Shaping a minibinder against subtilisin-like protease SBT3.11

The binder covers a face of SBT3.11, a subtilisin-like protease from flowering plants (Mesangiospermae), where strands display tyrosines and small nonpolar side chains bordered by polar groups. The starting design is a helical minibinder of 64 residues that lays its first helix across this face.

Target sequence, possibly one domain of the protein: MSGQSTAVHIVYTERPHNEEPEAYHIRTLASVLGSQDAAREALVYSYKNAASGFSARLTSDQVAEIAKQPGVLQVVQSGNNKLHSGGGAARLH

Starting binder: SSLERMKREFFIMRLFTKVQVLMRDEGMSRKEAVKKAVREAKKWGSENGEEYIKEFLKLLKEEQ

Backbone model:
């Protein structure tokens, strides 16, 4: 089990077929977090339109598990959390 | 290209996420959160950032 700090991540996904995007996002989060309640608490934004994906508060271990889920293409940490660790670490560009 | 599409989509999702964080964590109104998120996005250094910001604002209106 990971530590307990979470960070906001952006999860880029394939667009779901025959399912509402938010339902897919919650189901995907719940499969890793263990419940729909945990998924709804972690979810920050569920994007439906020109892009397919969501953002959520996740630990690094949870990111690794999310990256394995069906339809997940890429997971990128939001830039906000790099400053939280007190360093000036390079960000993804 | 698919890479350029992915860069645009990540930039836009990052903007929407920033708005939500500002509203939920700092208690900002949606209007204030959007203005702040846009100001910060101009500093992210994206080659096409101004175009992506315009697209974000258009998408925001369509969702209202």
């Amino acid at each position: 089990m990971s530590g307990q700090s979470t960070a906001v991540h952006i999860v880029y996904t394939e667009r779901p077929h025959n399912e509402e995007p938010e339902a897919y996002h919650i189901r995907t989060l719940a499969s890793v977090l263990g419940s729909q309640d945990a998924a709804r608490e972690a979810l920050v934004y569920s994007y439906k339109n020109a892009a397919s994906g969501f953002s959520a508060r996740l630990t690094s271990d949870q990111v690794a598990e999310i990256a394995k889920q069906p339809g997940v293409l890429q997971v990128v940490q939001s830039g906000n959390n790099k400053l939280h660790s007190g360093g000036g670490a390079a960000r993804l560009h | 290209s698919s890479l350029e599409r992915m860069k645009r989509e990540f930039f836009i999702m990052r903007l929407f996420t920033k708005v939500q964080v500002l509203m939920r964590d700092e208690g900002m109104s949606r209007k204030e959160a959007v203005k702040k998120a846009v100001r910060e996005a101009k500093k992210w250094g994206s080659e096409n950032g101004e175009e992506y910001i315009k697209e974000f604002l258009k998408l925001l209106k369509e969702e209202q």

All structures and binding effects here are predicted by computation, and none is measured in a laboratory. Each step makes one or more replacements in the running best and is judged against it.

Step 1. What happens with E9P, T17I and D25R, all in the binder's first helix?

Result: The set is strongly disfavored by the calculation. Originally, binder E9 and T17 hydrogen-bond to target Y12 and S55, and binder D25 forms a salt bridge with target R57. The variant cannot be placed reliably. Proline may disrupt the helix, isoleucine lacks a hydroxyl, and arginine may repel R57, but their effects cannot be separated.

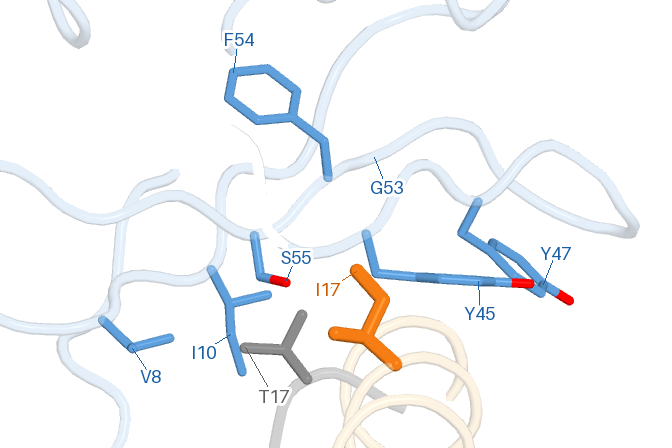
T17I near target I10, Y47 and S55, with the old side chain gray, the new one orange and target residues blue. These views use one predicted model apiece and draw its polar contacts as dashes; a bond that most other predictions lack is treated as absent in the text.

Step 2. How does V21L, in the first helix, fare alone?

Result: The calculation favors it, and it joins the running best. Valine only grazes target V8 and V44, whereas leucine rests against V44. The longer reach probably fills this nonpolar patch better, although binder L59 loses contact with target A50.

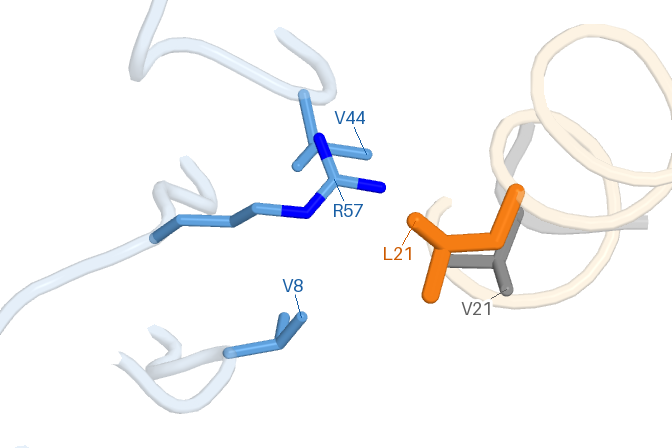
V21L beside target V8, V44 and R57.

Step 3. What follows from the first-helix replacements F16L and D25N?

Result: They are strongly disfavored. Leucine still meets target Y45 and Y47, but without an aromatic ring, and neutral asparagine gives up the salt bridge to target R57. Either loss could matter.

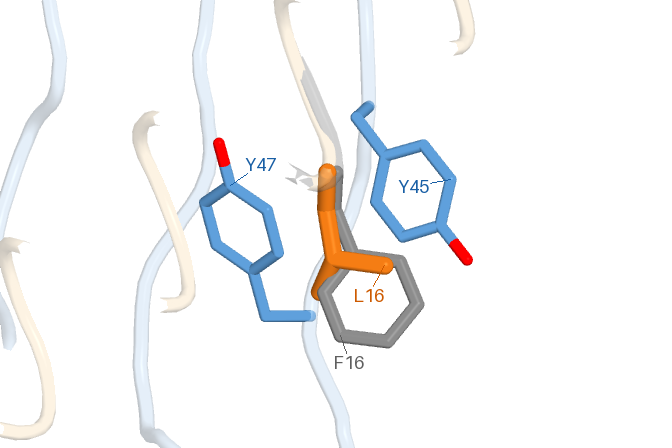
F16L beside target Y45 and Y47.

Step 4. What if the first helix takes L3T, T17L and R24M?

Result: The calculation disfavors the trio. Binder L17 touches target V8, I10, V44 and S55 but cannot hydrogen-bond to S55, and binder M24 loses arginine's bond to the backbone of target L43. Position 3 stays out of steady contact, and the binder shifts. Extra nonpolar contact apparently fails to repay the lost bonds.

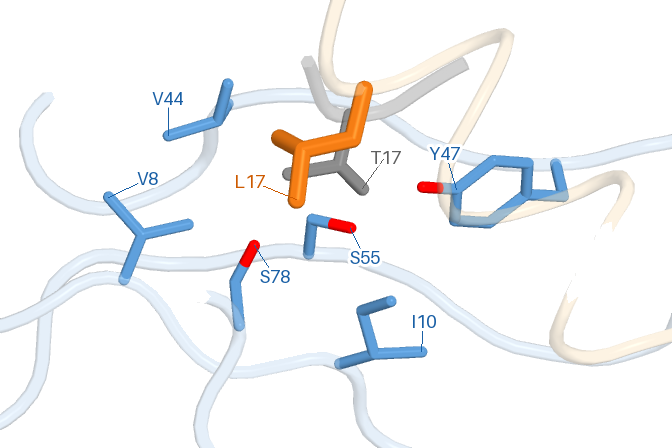
T17L among target V8, I10, V44 and S55.

Step 5. How do F10L and R14E, a helical turn apart, compare with the running best?

Result: The pair is favored, and both are carried forward. Binder F10 lay against target I10, Y12 and V76, while leucine keeps only Y12. Binder E14 retains arginine's contact with target I10, reaches H84, and hydrogen-bonds to S78 and the G79 backbone as the binder shifts. These bonds to a target loop plausibly explain the gain, though neither replacement is tested alone.

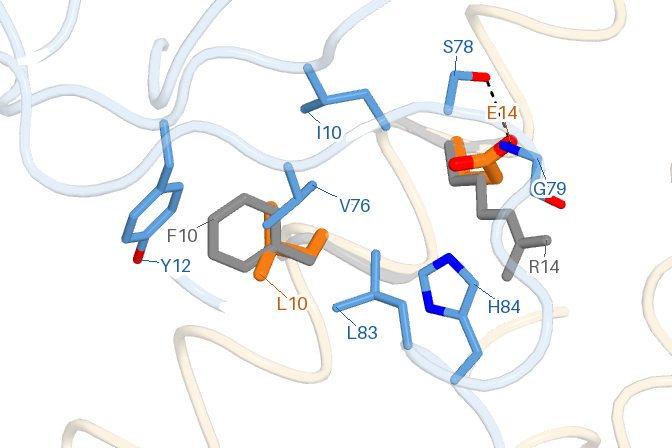
R14E and F10L with target I10, Y12, V76, S78, G79 and H84.

Step 6. What does E63Q do in the third helix?

Result: The calculation is essentially indifferent, so E63 stays. Both side chains hydrogen-bond to target Y45, suggesting that this contact needs no charge.

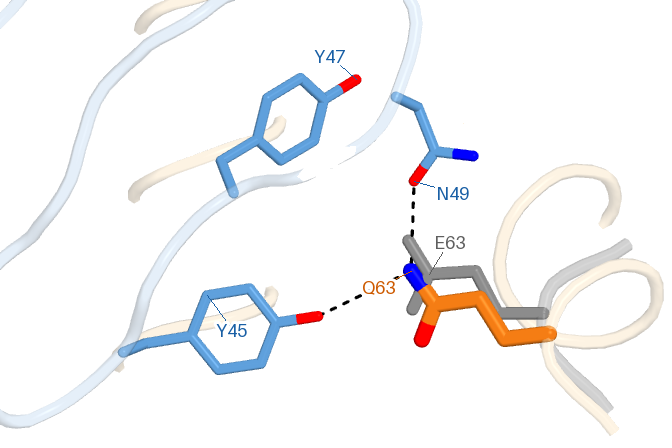
E63Q near target Y45, Y47 and N49.

Step 7. What comes of M6R and D25A in the first helix, with L59I in the third?

Result: The combination is disfavored. Binder R6 keeps methionine's contact with target Y12 and hydrogen-bonds to Q74, while binder I59 reaches target A50. However, alanine removes the salt bridge to target R57, and binder E63 loses its bond to target Y45. These losses may outweigh the gains, which include new hydrogen bonds to target Y47.

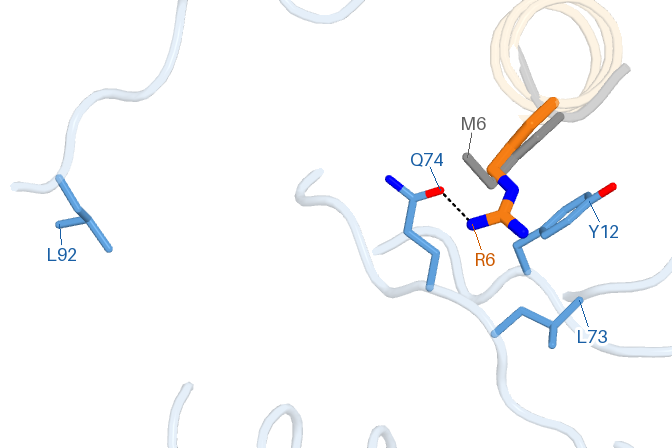
M6R near target Y12, L73 and Q74.

Step 8. How do F11Y and F16I in the first helix fare with L59V?

Result: The calculation disfavors them. Binder position 11 still touches target H84, position 16 still meets target Y45 and Y47, and valine gains target A50. Elsewhere, binder M13 and Q20 lose target Y12 and V44, respectively. Branched isoleucine may fit the tyrosines less well than a flat ring does.

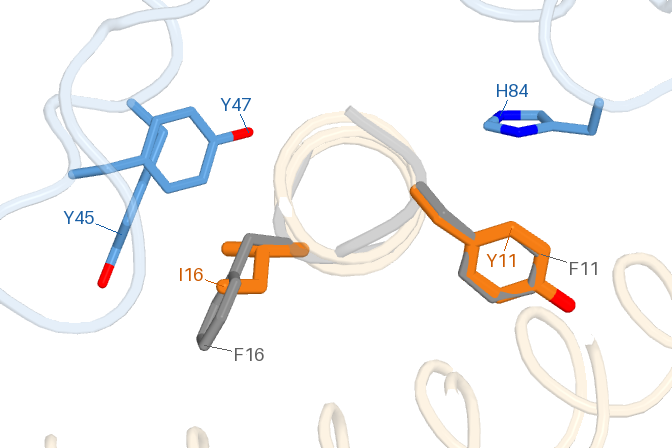
F16I and F11Y with target Y45, Y47 and H84.

Step 9. What is the effect of E9L, F11Q and Q20I along the first helix?

Result: This set is disfavored. Binder L9 touches target Y12 without glutamate's hydrogen bond, binder Q11 largely withdraws from target H84, and binder I20 keeps target Y45 but loses V44. Binder E14 also loses its bond to target S78, so the cost may be spread over several sites.

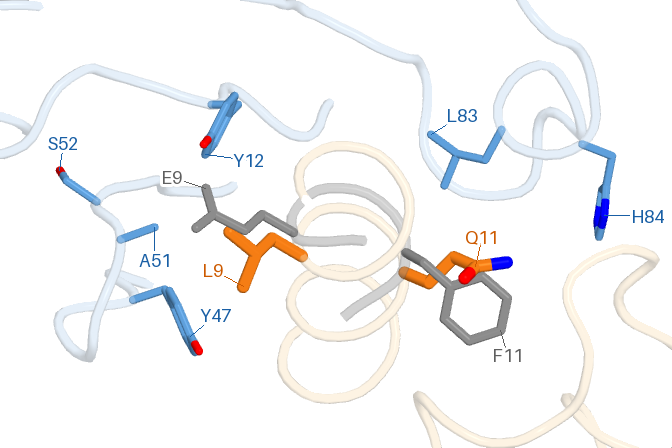
E9L and F11Q with target Y12, A51, L83 and H84.

Step 10. What happens when L21V accompanies R24E, late in the first helix?

Result: The pair is neither favored nor disfavored, and the running best stands. Valine retreats from target V8 and V44. Binder R24 bonded to the backbone of target L43 and V44 but sat near the positive R57, with which glutamate instead forms a salt bridge. Since step 2 favors leucine, the bridge may be offsetting lost packing.

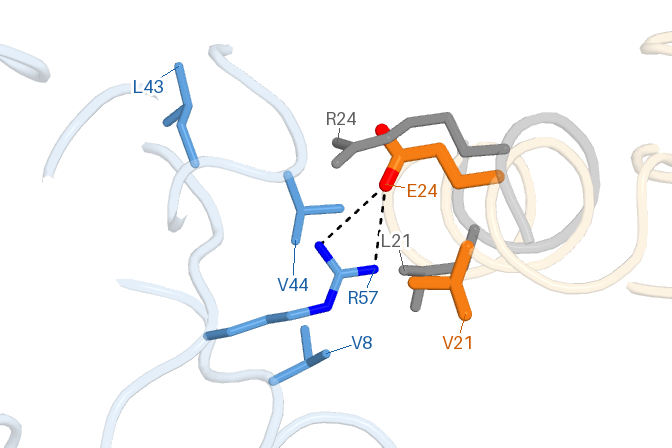
R24E and L21V with target V8, L43, V44 and R57.

Step 11. How does M6Q, early in the first helix, fare by itself?

Result: It is disfavored by the calculation. Methionine lies against target Y12 and Q74, while glutamine keeps Y12 and hydrogen-bonds to Q74, as arginine did. The site seems to prefer nonpolar packing to a bond that must compete with water.

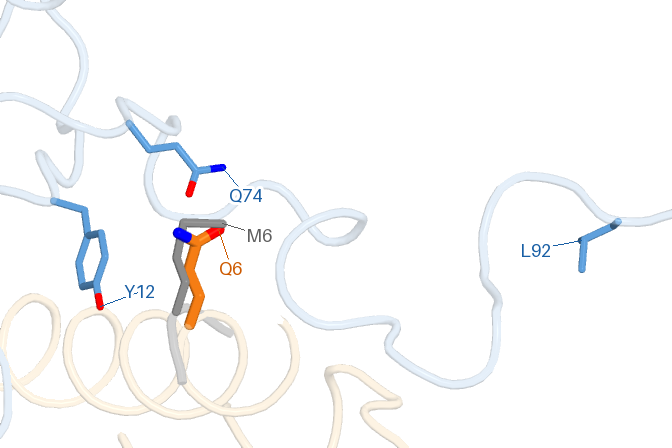
M6Q near target Y12, Q74 and L92.

Step 12. What about L3M and F11L in the first helix, with E47P in a binder loop?

Result: The calculation favors the set, and all three enter the running best. Binder M3 reaches target L92, where leucine had no steady partner, and binder L11 adds target L83 to the existing H84 contact. Binder P47, unlike glutamate, brushes target H84 and G86, and may stiffen its loop. Binder K7 and L10 gain target L83 and I10, respectively, and binder E9 moves its hydrogen bond from target Y12 to Y47. Broader nonpolar contact is a likely explanation, with no single replacement isolated.

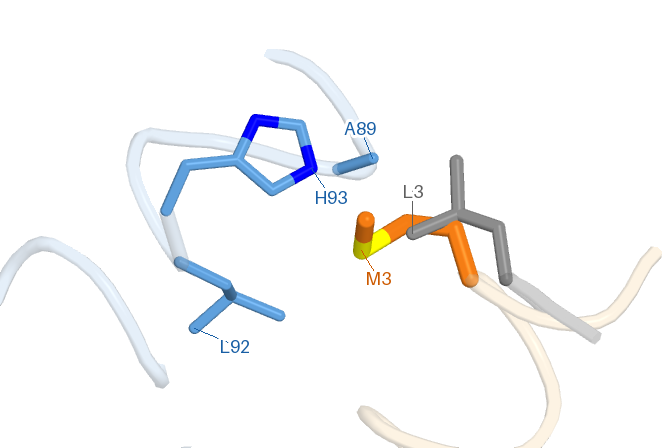
L3M near target A89, L92 and H93.

Step 13. What do the beta-branched replacements M6V, L10I and P47T bring?

Result: They are disfavored. Valine keeps target Y12 but loses Q74, isoleucine trades target V76 and L83 for Q74, and threonine has no steady contact. Binder K7 also leaves target L83. Reduced packing and the poorer helix propensity of valine and isoleucine may both contribute.

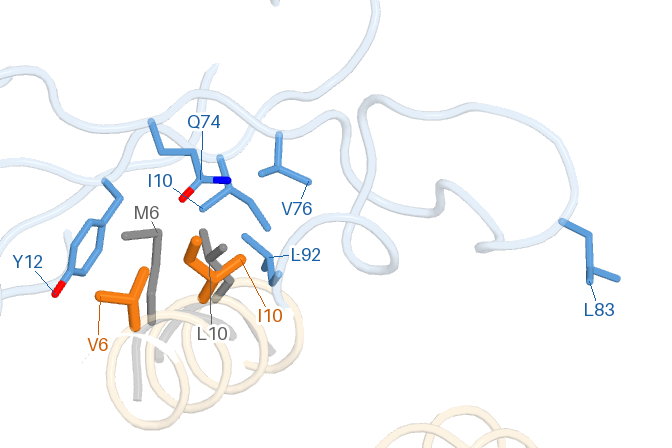
L10I and M6V with target I10, Y12, Q74, V76 and L83.

Step 14. What does the charge reversal R39E do in the second helix?

Result: The calculation disfavors it. Neither side chain steadily touches the target, so direct contacts do not explain this. Among several changes elsewhere, binder K7 and L11 lose target L83, hinting at an indirect effect.

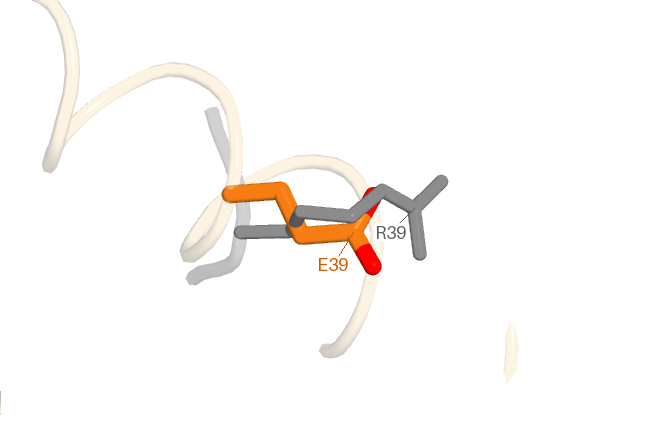
R39E, with no target residue close enough to draw.

Step 15. How do L11M and E14Y in the first helix fare with L59E in the third?

Result: They are strongly disfavored. Methionine loses target L83 and H84. Tyrosine keeps target I10 but forfeits glutamate's hydrogen bonds to S78, H84 and the G79 backbone. Binder position 59 exchanges contact with target N49 for a bond to Y47. Releasing the target stretch from S78 to H84 is a plausible cause.

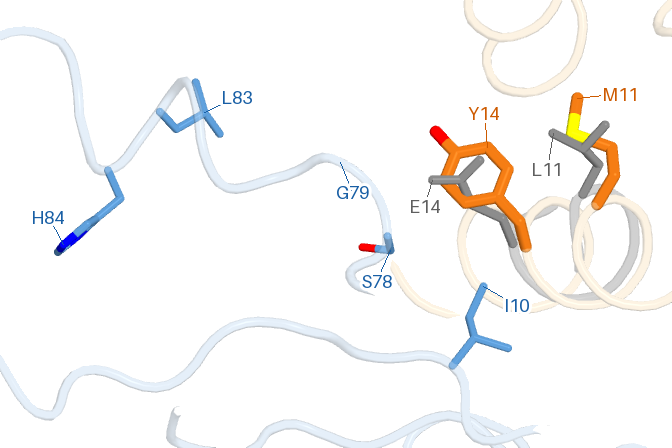
E14Y and L11M with target I10, S78, G79, L83 and H84.

Step 16. What does L59D do alone?

Result: It is disfavored. Leucine rests on target N49, whereas aspartate only skims N49 and A50. Binder K7 loses target L83, and binder E14 its bond to target H84. A short, charged side chain seems a poor substitute for nonpolar bulk here.

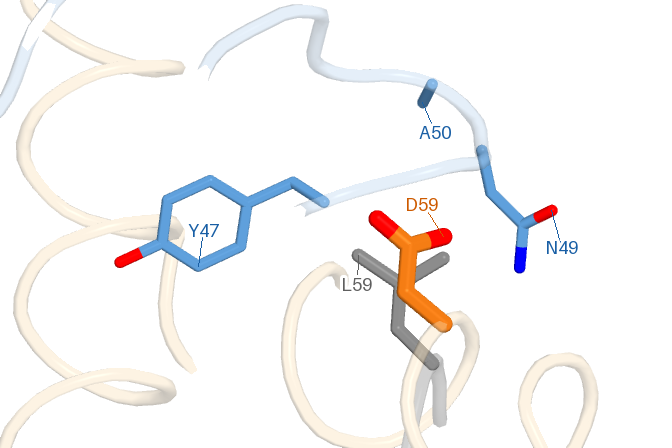
L59D near target Y47, N49 and A50.

Step 17. And if L59D comes with Q20E in the first helix?

Result: The calculation disfavors this too. Aspartate now hydrogen-bonds to target Y47, but binder E9 loses its own bond there. Binder E20 keeps target V44 and loses Y45. The new bond apparently cannot make up for the lost contacts.

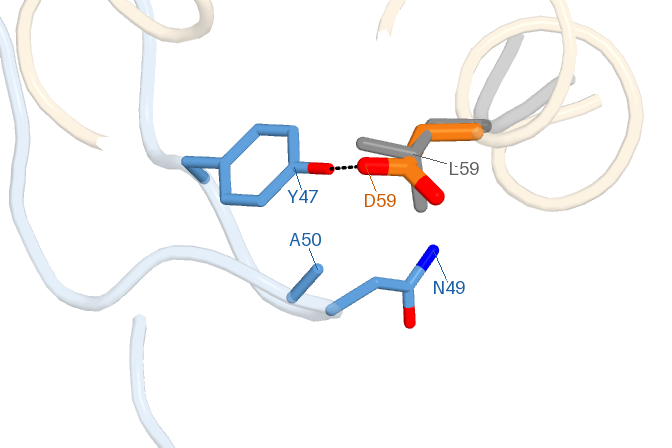
L59D with target Y47, N49 and A50.

Step 18. What follows from M3K and E63D, at opposite ends of the binder chain?

Result: The pair is disfavored. Lysine gives up methionine's contact with target L92, and aspartate loses the hydrogen bond to target Y45. Since glutamine kept that bond, reach probably matters more than charge at binder position 63.

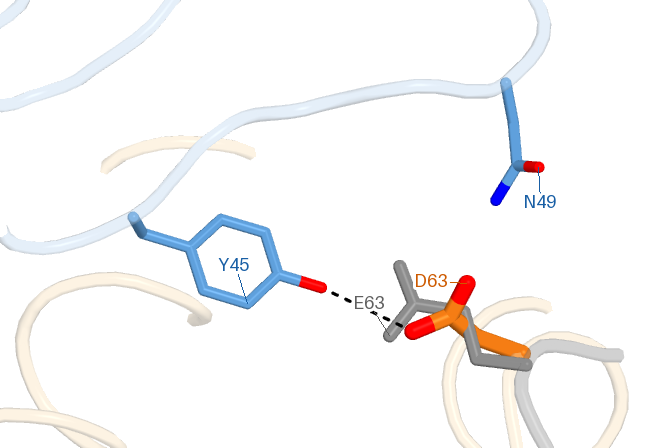
E63D near target Y45 and N49.

Step 19. How do F16M and Q20G in the first helix fare with P47S in the loop?

Result: The calculation strongly disfavors them. Methionine still meets target Y45 and Y47, but glycine loses nearly all of glutamine's contact with target V44 and Y45, and serine has no steady partner. Binder M6 and L10 lose some packing too. The missing ring and a helix loosened by glycine are both possible causes.

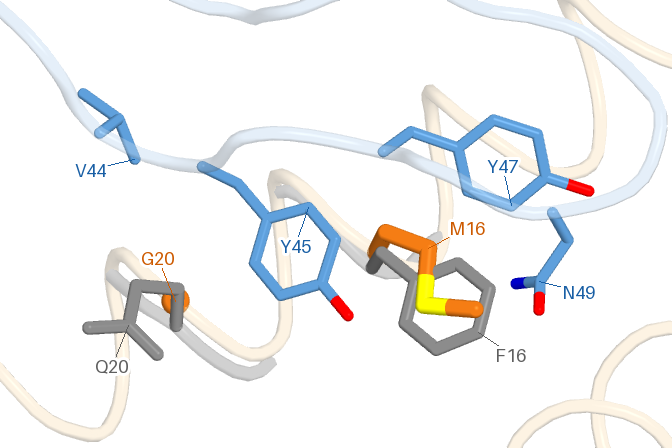
F16M and Q20G with target V44, Y45 and Y47.

The overall best is the design from step 12, carrying L3M, F10L, F11L, R14E, V21L and E47P. The calculation strongly favors it over the start and predicts its interface with confidence.

Final binder: SSMERMKRELLIMELFTKVQLLMRDEGMSRKEAVKKAVREAKKWGSPNGEEYIKEFLKLLKEEQ

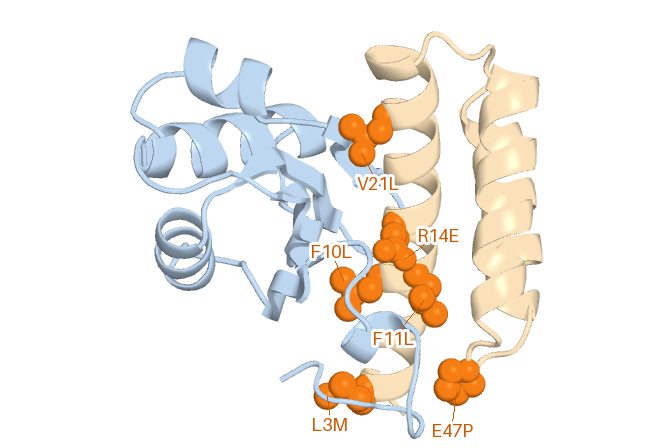
The final complex, with the target pale blue, the binder pale orange and side chains that differ from the start as orange spheres.

Against this target, the predictions favor a first helix with a broad nonpolar face: binder M6, L10 and M13 around target I10 and Y12, binder F16 against target Y45 and Y47, and binder L21 on target V8 and V44. Binder M3 and L11 extend that face to target L92, L83 and H84. Single replacements support methionine at binder position 6, leucine at 21 and 59, and arginine at 39, while most other preferences are inferred from combinations.

The favored designs also keep well-placed polar groups: binder E14 at target S78, G79 and H84, binder E9 at target Y12 or Y47, binder T17 at target S55, binder Q20 over target V44 and Y45, and binder D25 opposite target R57. Either glutamate or glutamine at binder position 63 reaches target Y45. The predictions generally disfavor sets that remove these groups, replace the ring at binder position 16, or put proline or glycine into the first helix, and an added hydrogen bond does not reliably repay lost packing.